Client: The target is a putative flavoprotein from Actinomycetota.

Target sequence: MRILGIAGSLRAGSYNRELLRLARTLLPPGVELVEWDGLRELPAFDEDTEMLEHPPVERLRAAVREADAVLIATPEYNGSIPGALKNALDWASRPVEANVFRGKPVAVIGASAGAFGAVWAQAETRKVLGLMGARNADVELAVGHAATRLAPPDDELLGRLREALEQLVAEARPQSAAA

Starting minibinder: RRVSREEVIEAIEAFFRDWVEERGGSREQLRPMISVLEDYTDRQLLSLLETIRASGEHDDPAFAELIEAFRRRLSR

In silico complex, binder last:
Amino acid sequence: MRILGIAGSLRAGSYNRELLRLARTLLPPGVELVEWDGLRELPAFDEDTEMLEHPPVERLRAAVREADAVLIATPEYNGSIPGALKNALDWASRPVEANVFRGKPVAVIGASAGAFGAVWAQAETRKVLGLMGARNADVELAVGHAATRLAPPDDELLGRLREALEQLVAEARPQSAAA
Amino acid sequence: RRVSREEVIEAIEAFFRDWVEERGGSREQLRPMISVLEDYTDRQLLSLLETIRASGEHDDPAFAELIEAFRRRLSR
Repeated sequence: MRILGIAGSLRAGSYNRELLRLARTLLPPGVELVEWDGLRELPAFDEDTEMLEHPPVERLRAAVREADAVLIATPEYNGSIPGALKNALDWASRPVEANVFRGKPVAVIGASAGAFGAVWAQAETRKVLGLMGARNADVELAVGHAATRLAPPDDELLGRLREALEQLVAEARPQSAAA
Repeated sequence: RRVSREEVIEAIEAFFRDWVEERGGSREQLRPMISVLEDYTDRQLLSLLETIRASGEHDDPAFAELIEAFRRRLSR
């Protein structure tokens, strides 16, 4: 099983990249996480050019298509989804007939320097993914005070992250599709 | 003690209200912070409670008891 990890931040020192890398160490046997880091390369979404070939967009679509599930770790800017992440979702869902998120198992987690771990960005991202036709796992993990909480993570955080990963993996297994 | 979903939402709302007021924020900032909770599942509410406790922003023993009671409600 392959999980595609997407950090919603462009910066190299992102807490959400750290969170994805931590998640990679907690996966059950037979599950791998592959980080996609092409967010900066995407052009701004433009409906007039959606049918044109954009190599970075095609790489994103291929990565999502090939994954059994997607794990998004997002920061929060102005109480909302980072513009670069939203742009990636716009490209990945268009054209509508080729939407790579349709039926895709997804989970949203987040980390922030502040107290609440991007909780509002996570909620809005789940709403967007749901409207795009993705299958949201029943997952939420908001890591506040990430500079401290990730350096090093304690057993409580590791347990919550492991549980979130187990929920996403369960959603992605063929047996859950019959429910 | 049994804890309802409504009691959990009220506890989170009270925490967000105090947090906003301590930082000079307004009721208008609080409203969008709370409105998202209507769409949360009980598991997501539990996760948010645990995030608040882990932040150190709310160390009240009664809050820890609320978390444990709600966790038991979600257990099988």

Consultant: All structures and binding outcomes here are computed rather than measured.

Client: Binder Phe16, in helix 1, packs against target Phe116 and Trp120. Would Phe16→Lys make predicted binding worse or better?

Consultant: Much worse, with no reliable bound pose. A charged lysine is probably a poor substitute for a ring nestled against two aromatics.

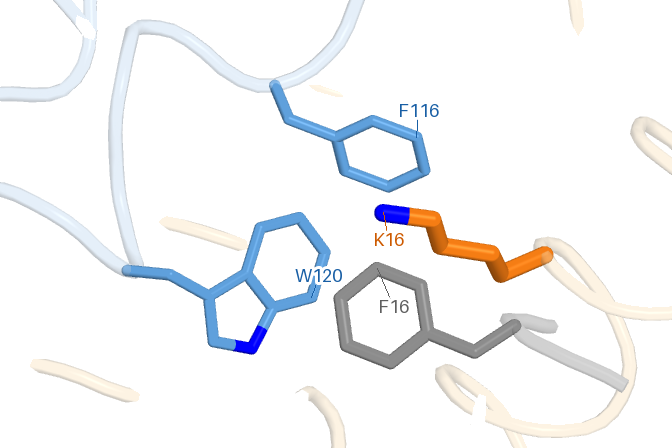
Phe16→Lys beside target Phe116 and Trp120, with the old side chain gray, the new one orange and target residues blue. Each close-up shows one of several predicted models, with close polar atoms joined by dashes; the text counts only contacts that most of the models share.

Client: Gln44, in helix 3, rests on target Glu140. What happens to predicted affinity with Gln44→Arg?

Consultant: It falls sharply, and the model cannot place the binder confidently. Arginine would seem to suit an acidic neighbor, so the contacts leave this unexplained.

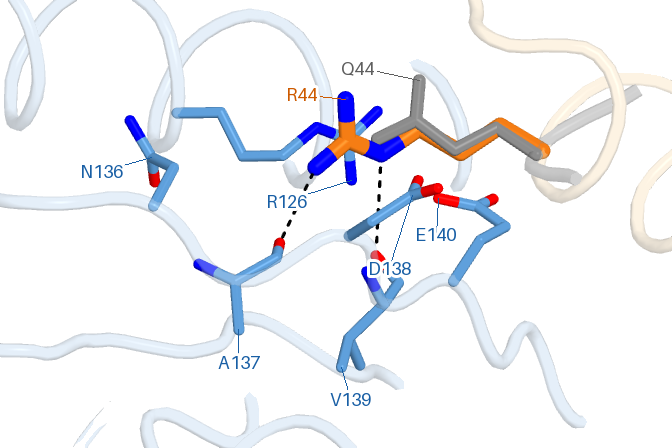
Gln44→Arg with target Arg126 and the stretch from Asn136 to Glu140.

Client: Phe15 also lies against target Phe116, beside Phe16. Would Phe15→Glu/Phe16→Tyr be expected to outcompete the template, our best design so far?

Consultant: No, it would plausibly lose badly, as no convincing complex emerges. Both mutations bring polarity to a greasy contact, though their effects cannot be separated.

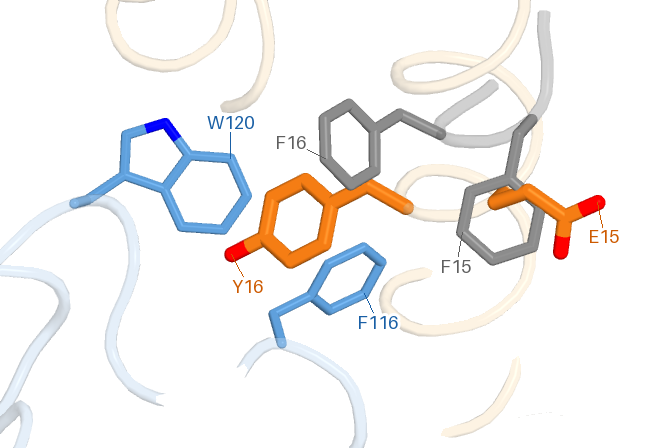
Phe15→Glu/Phe16→Tyr near target Phe116 and Trp120.

Client: Ala54 in helix 3 grazes target Arg149, and loop residue Glu57 brushes target Ala115 and His145. Is Ala54→Ile/Glu57→Ala predicted to bind worse or better?

Consultant: Far worse. Ile54 packs against target Arg149, Glu156 and Arg160, and binder Arg53 pairs with Glu156, while Ala57 makes no lasting contact. Hydrophobic bulk may be unwelcome among those charges, or Glu57 may be missed.

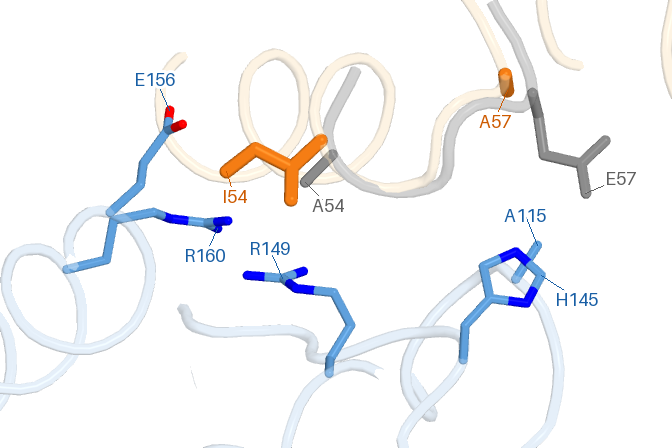
Ala54→Ile/Glu57→Ala with target Ala115, His145, Arg149, Glu156 and Arg160.

Client: Tyr40, in the loop before helix 3, only skims target Val119, Ala123, Arg126 and Glu140. How does computed affinity respond to Tyr40→Arg?

Consultant: It rises, making this mutant the template. Arg40 forms a salt bridge with target Glu140, which probably outweighs sitting near positive Arg126. Elsewhere, binder Leu48 settles on target Val119 and Glu57 on Ala115, while Val36 loses its packing and Arg43 its bridge to target Asp138.

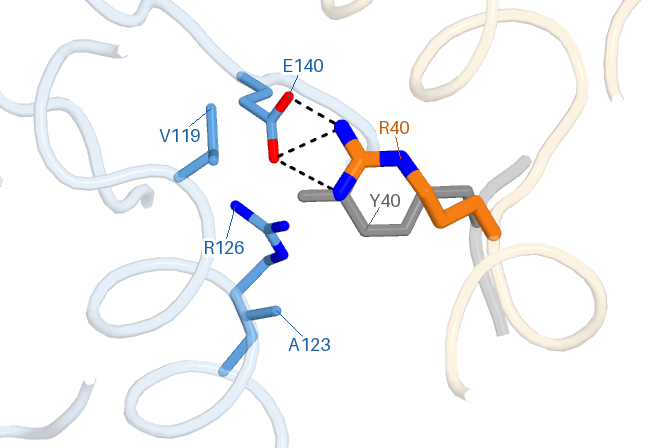
Tyr40→Arg among target Val119, Ala123, Arg126 and Glu140.

Client: Gln44 now lightly touches target Arg126, Asp138 and Glu140. Would Gln44→Arg outcompete this template in the predictions?

Consultant: Plausibly not; they look evenly matched, so we keep the template. Arg44 bridges to target Asp138 and hydrogen bonds to the backbone of Ala137 and Val139. Repulsion may cancel the gain, since it crowds target Arg126 and binder Glu50 lies near target Glu156. Still, a mutation that fared badly before is tolerated alongside Arg40.

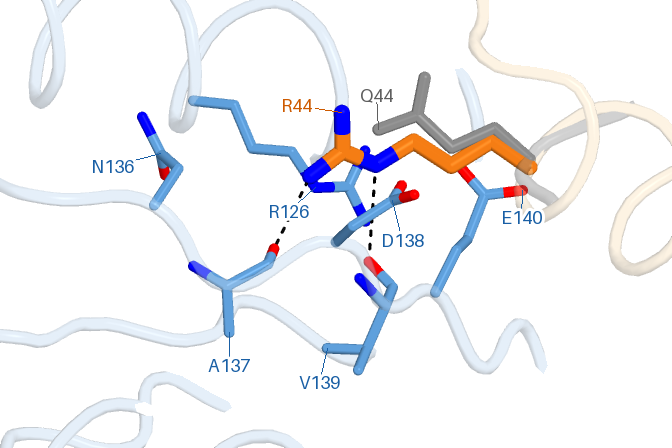
Gln44→Arg against target Arg126 and residues Asn136 through Glu140.

Client: Trp19, in helix 1, leans on target Phe116. Would Trp19→Lys leave modelled binding worse or better?

Consultant: Considerably worse, without a trustworthy pose. As at position 16, lysine likely cannot replace the broad nonpolar surface of a ring.

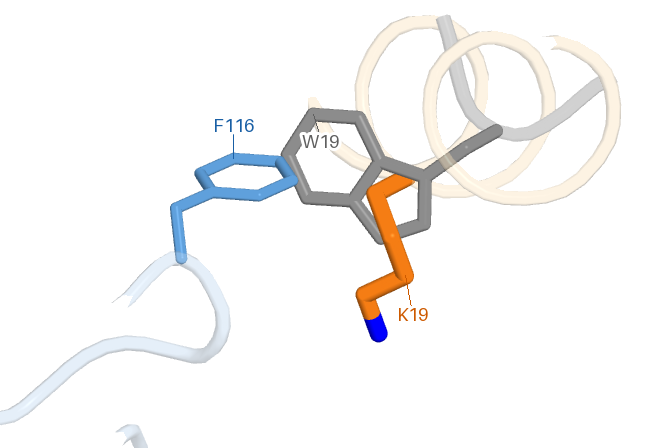
Trp19→Lys next to target Phe116.

Client: Met33 in helix 2 packs on target Trp120 and hydrogen bonds to it through the binder's backbone, while Leu48 in helix 3 contacts target Val119. What happens to expected affinity with Met33→Leu/Leu48→Arg?

Consultant: It drops steeply, and the binding mode becomes uncertain. Arginine may put charge into a nonpolar contact, or branched leucine may fit Trp120 poorly; either could be responsible.

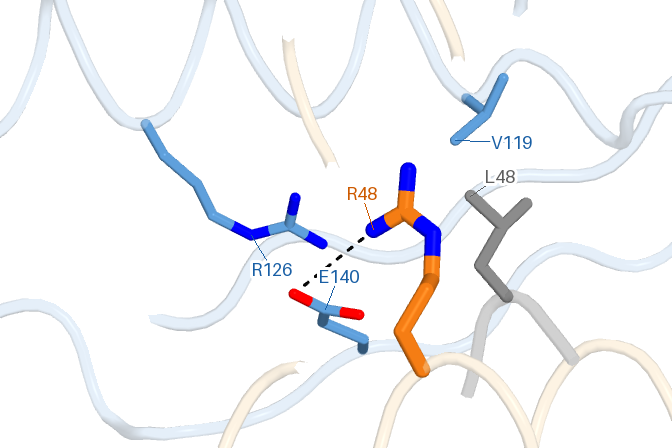
Leu48→Arg with target Val119, Arg126 and Glu140.

Client: Gln44 still sits lightly against target Arg126, Asp138 and Glu140, and Glu50 in helix 3 forms a salt bridge with target Arg160. Would Gln44→Arg/Glu50→Arg be predicted to beat the template?

Consultant: Yes, plausibly it would, and both mutations carry forward. Arg44 again engages target Asp138 and the nearby backbone. Arg50 bridges to target Glu156 and Glu163 while packing against like-charged Arg160, and binder Val36 meets target Val119 and Trp120. Since Arg44 alone was neutral, changing position 50 seems to tip the balance, alone or in partnership, perhaps because that patch is acidic overall.

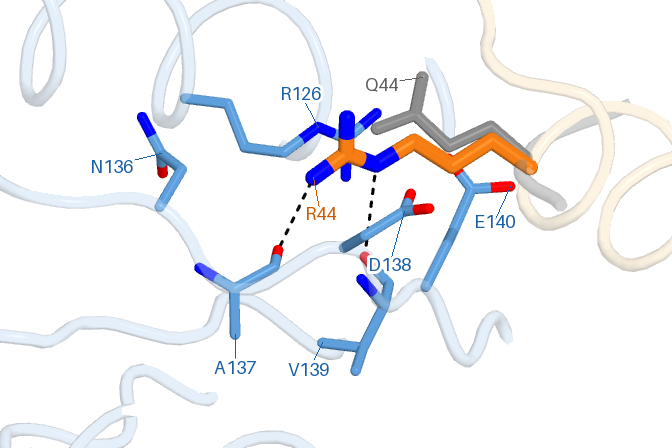
Gln44→Arg alongside target Arg126 and the Asn136 to Glu140 segment.

Client: Arg43, in helix 3, packs against target Asp138. Is Arg43→Leu worse or better for computed binding?

Consultant: Neither, so Arg43 stays. Leucine packs against Asp138 too, suggesting that this position needs no charge while Arg44 supplies the salt bridge.

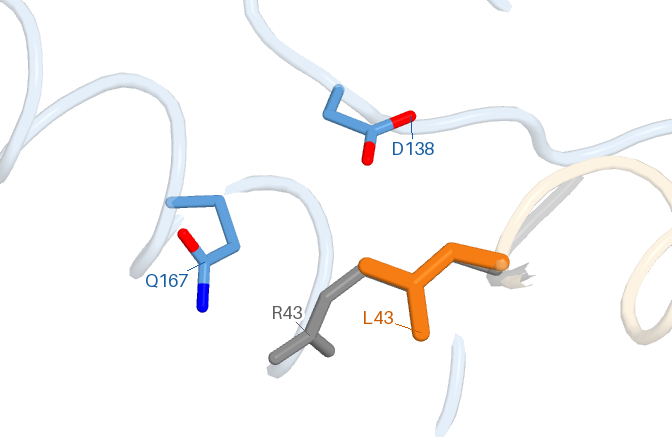
Arg43→Leu near target Asp138 and Gln167.

Client: Ser55, late in helix 3, touches target Ala115, and its backbone hydrogen bonds to target His145. What does Ser55→Lys do to predicted affinity?

Consultant: It falls a long way, with no dependable pose. Lysine may be too long for this spot, and target Arg149 nearby could repel it.

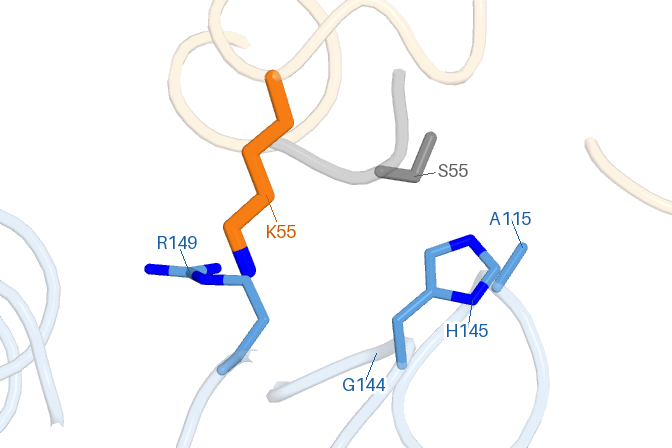
Ser55→Lys laid onto the template's pose, with target Ala115, Gly144, His145 and Arg149.

Client: Arg27 in helix 2 and Arg73 in helix 4 have no persistent contact with the target. Would Arg27→Glu/Arg73→Gln be expected to outcompete the template?

Consultant: Yes, plausibly, and it becomes the template. Neither new residue engages the target, so contacts cannot explain the gain. Lower positive charge or a steadier fold might contribute, but neither mutation can be credited individually.

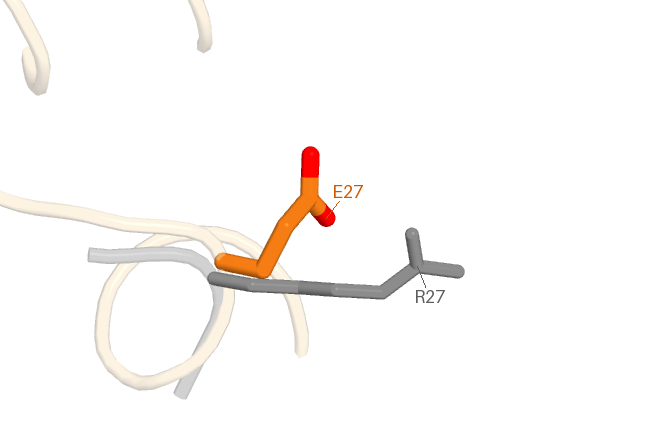
Arg27→Glu, with no target residue close enough to be drawn.

Client: Thr51, in helix 3, packs on target Phe116 and Ala142, and hydrogen bonds to Arg160 and the Ala142 backbone. Would Thr51→Glu make modelled binding worse or better?

Consultant: Much worse. Glu51 gains salt bridges with target Arg149 and Arg160 and bonds to the Gly144 backbone, but gives up Phe116 and the bond to Ala142. Binder Phe16 also loses target Trp120, and Ser47 a hydrogen bond to target Glu140. The longer, charged side chain probably disturbs a close fit that the new bridges cannot make up for.

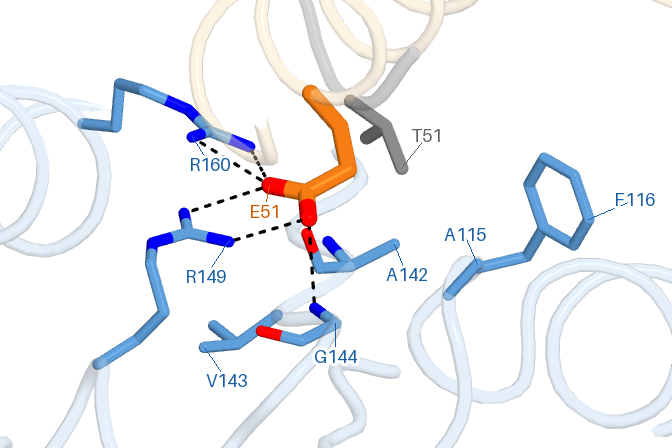
Thr51→Glu with target Ala115, Phe116, Ala142, Val143, Gly144, Arg149 and Arg160.

Client: Arg50 pairs with target Glu156 and Glu163 and lies along Arg160. What happens to expected affinity with Arg50→Gln?

Consultant: It holds steady, and Arg50 is retained. Glutamine drops both salt bridges but packs on and hydrogen bonds to target Arg160, which loses its bond to binder Thr51. The earlier gain may therefore owe more to removing glutamate than to adding arginine.

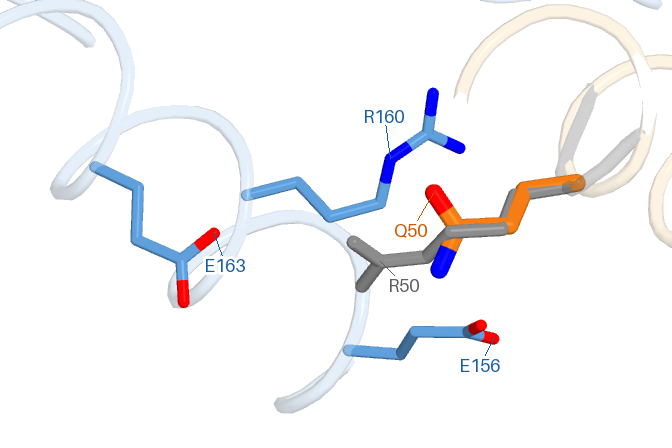
Arg50→Gln among target Glu156, Arg160 and Glu163.

Client: Phe15 still contacts target Phe116, and Phe16 both Phe116 and Trp120. Would Phe15→Lys/Phe16→Trp outcompete the template, as modelled?

Consultant: No, it would plausibly lose. Trp16 keeps both aromatic partners, but Lys15 makes no stable contact. Binder Ile52 gains packing on target Phe116, while Val36, Ser47 and Ser55 each lose an interaction. The missing ring at 15, the larger one at 16, or both may unsettle the fit.

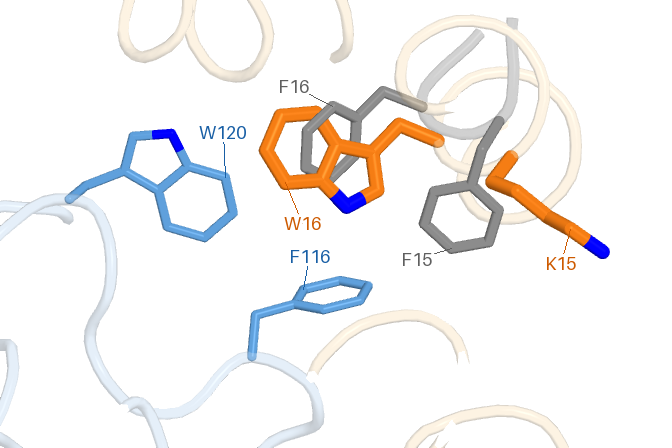
Phe15→Lys/Phe16→Trp beside target Phe116 and Trp120.

Client: Met33 retains its packing and backbone hydrogen bond with target Trp120. Is Met33→Tyr predicted to bind worse or better?

Consultant: Far worse. Tyrosine still packs against Trp120, but the hydrogen bond disappears, and binder Val36 loses target Val119 and Trp120. A rigid ring probably holds helix 2 away where flexible methionine lets it settle.

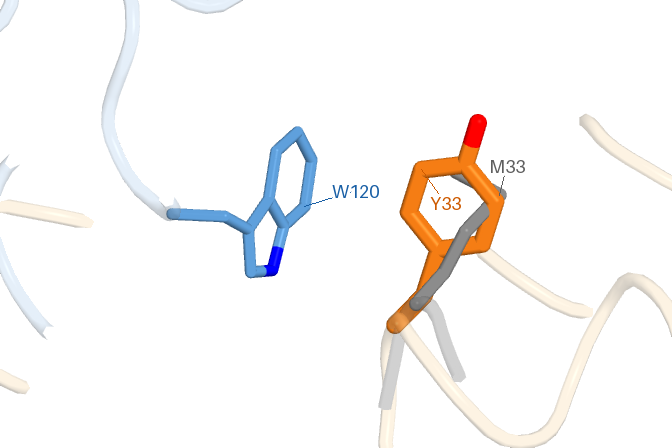
Met33→Tyr against target Trp120.

Client: Which design comes out best overall?

Consultant: The one carrying Arg27→Glu/Tyr40→Arg/Gln44→Arg/Glu50→Arg/Arg73→Gln. It has a confidently modelled interface and is predicted to bind far better than the start.

Final sequence: RRVSREEVIEAIEAFFRDWVEERGGSEEQLRPMISVLEDRTDRRLLSLLRTIRASGEHDDPAFAELIEAFRRQLSR

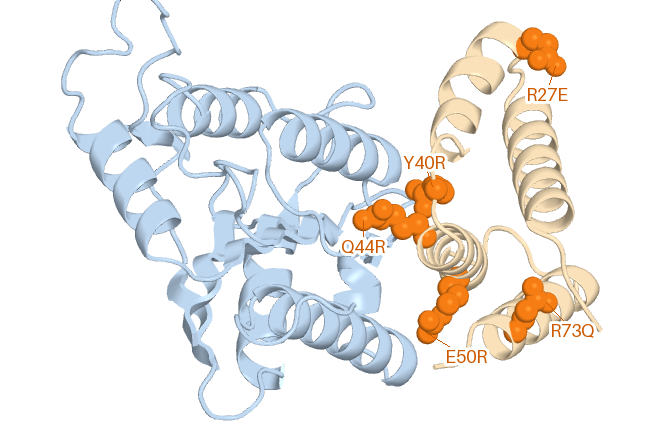
The whole final complex, with the target pale blue, the binder pale orange and side chains that differ from the start as orange spheres.

Client: What does this target want from a binder?

Consultant: The predictions favor nonpolar cover over target Phe116, Val119 and Trp120, supplied by aromatic Phe15, Phe16 and Trp19, flexible Met33 and compact Val36. Along helix 3, they favor small polar residues: Ser47 and Thr51 bond to the target backbone at Glu140 and Ala142, and Ser55 fits beside Ala115.

They also favor arginine at binder position 40, facing target Glu140. Arginine at 44 reaches target Asp138, beside binder Thr41, but is part of a gain only when position 50 changes too. Position 50 accepts arginine or glutamine, and 43 arginine or leucine.

The changes to avoid, by these predictions, are charges in the aromatic cluster, tyrosine at 33, long charged side chains at 51 or 55, and probably glutamate at 50. Extra salt bridges do not appear to compensate for disturbing the close packing.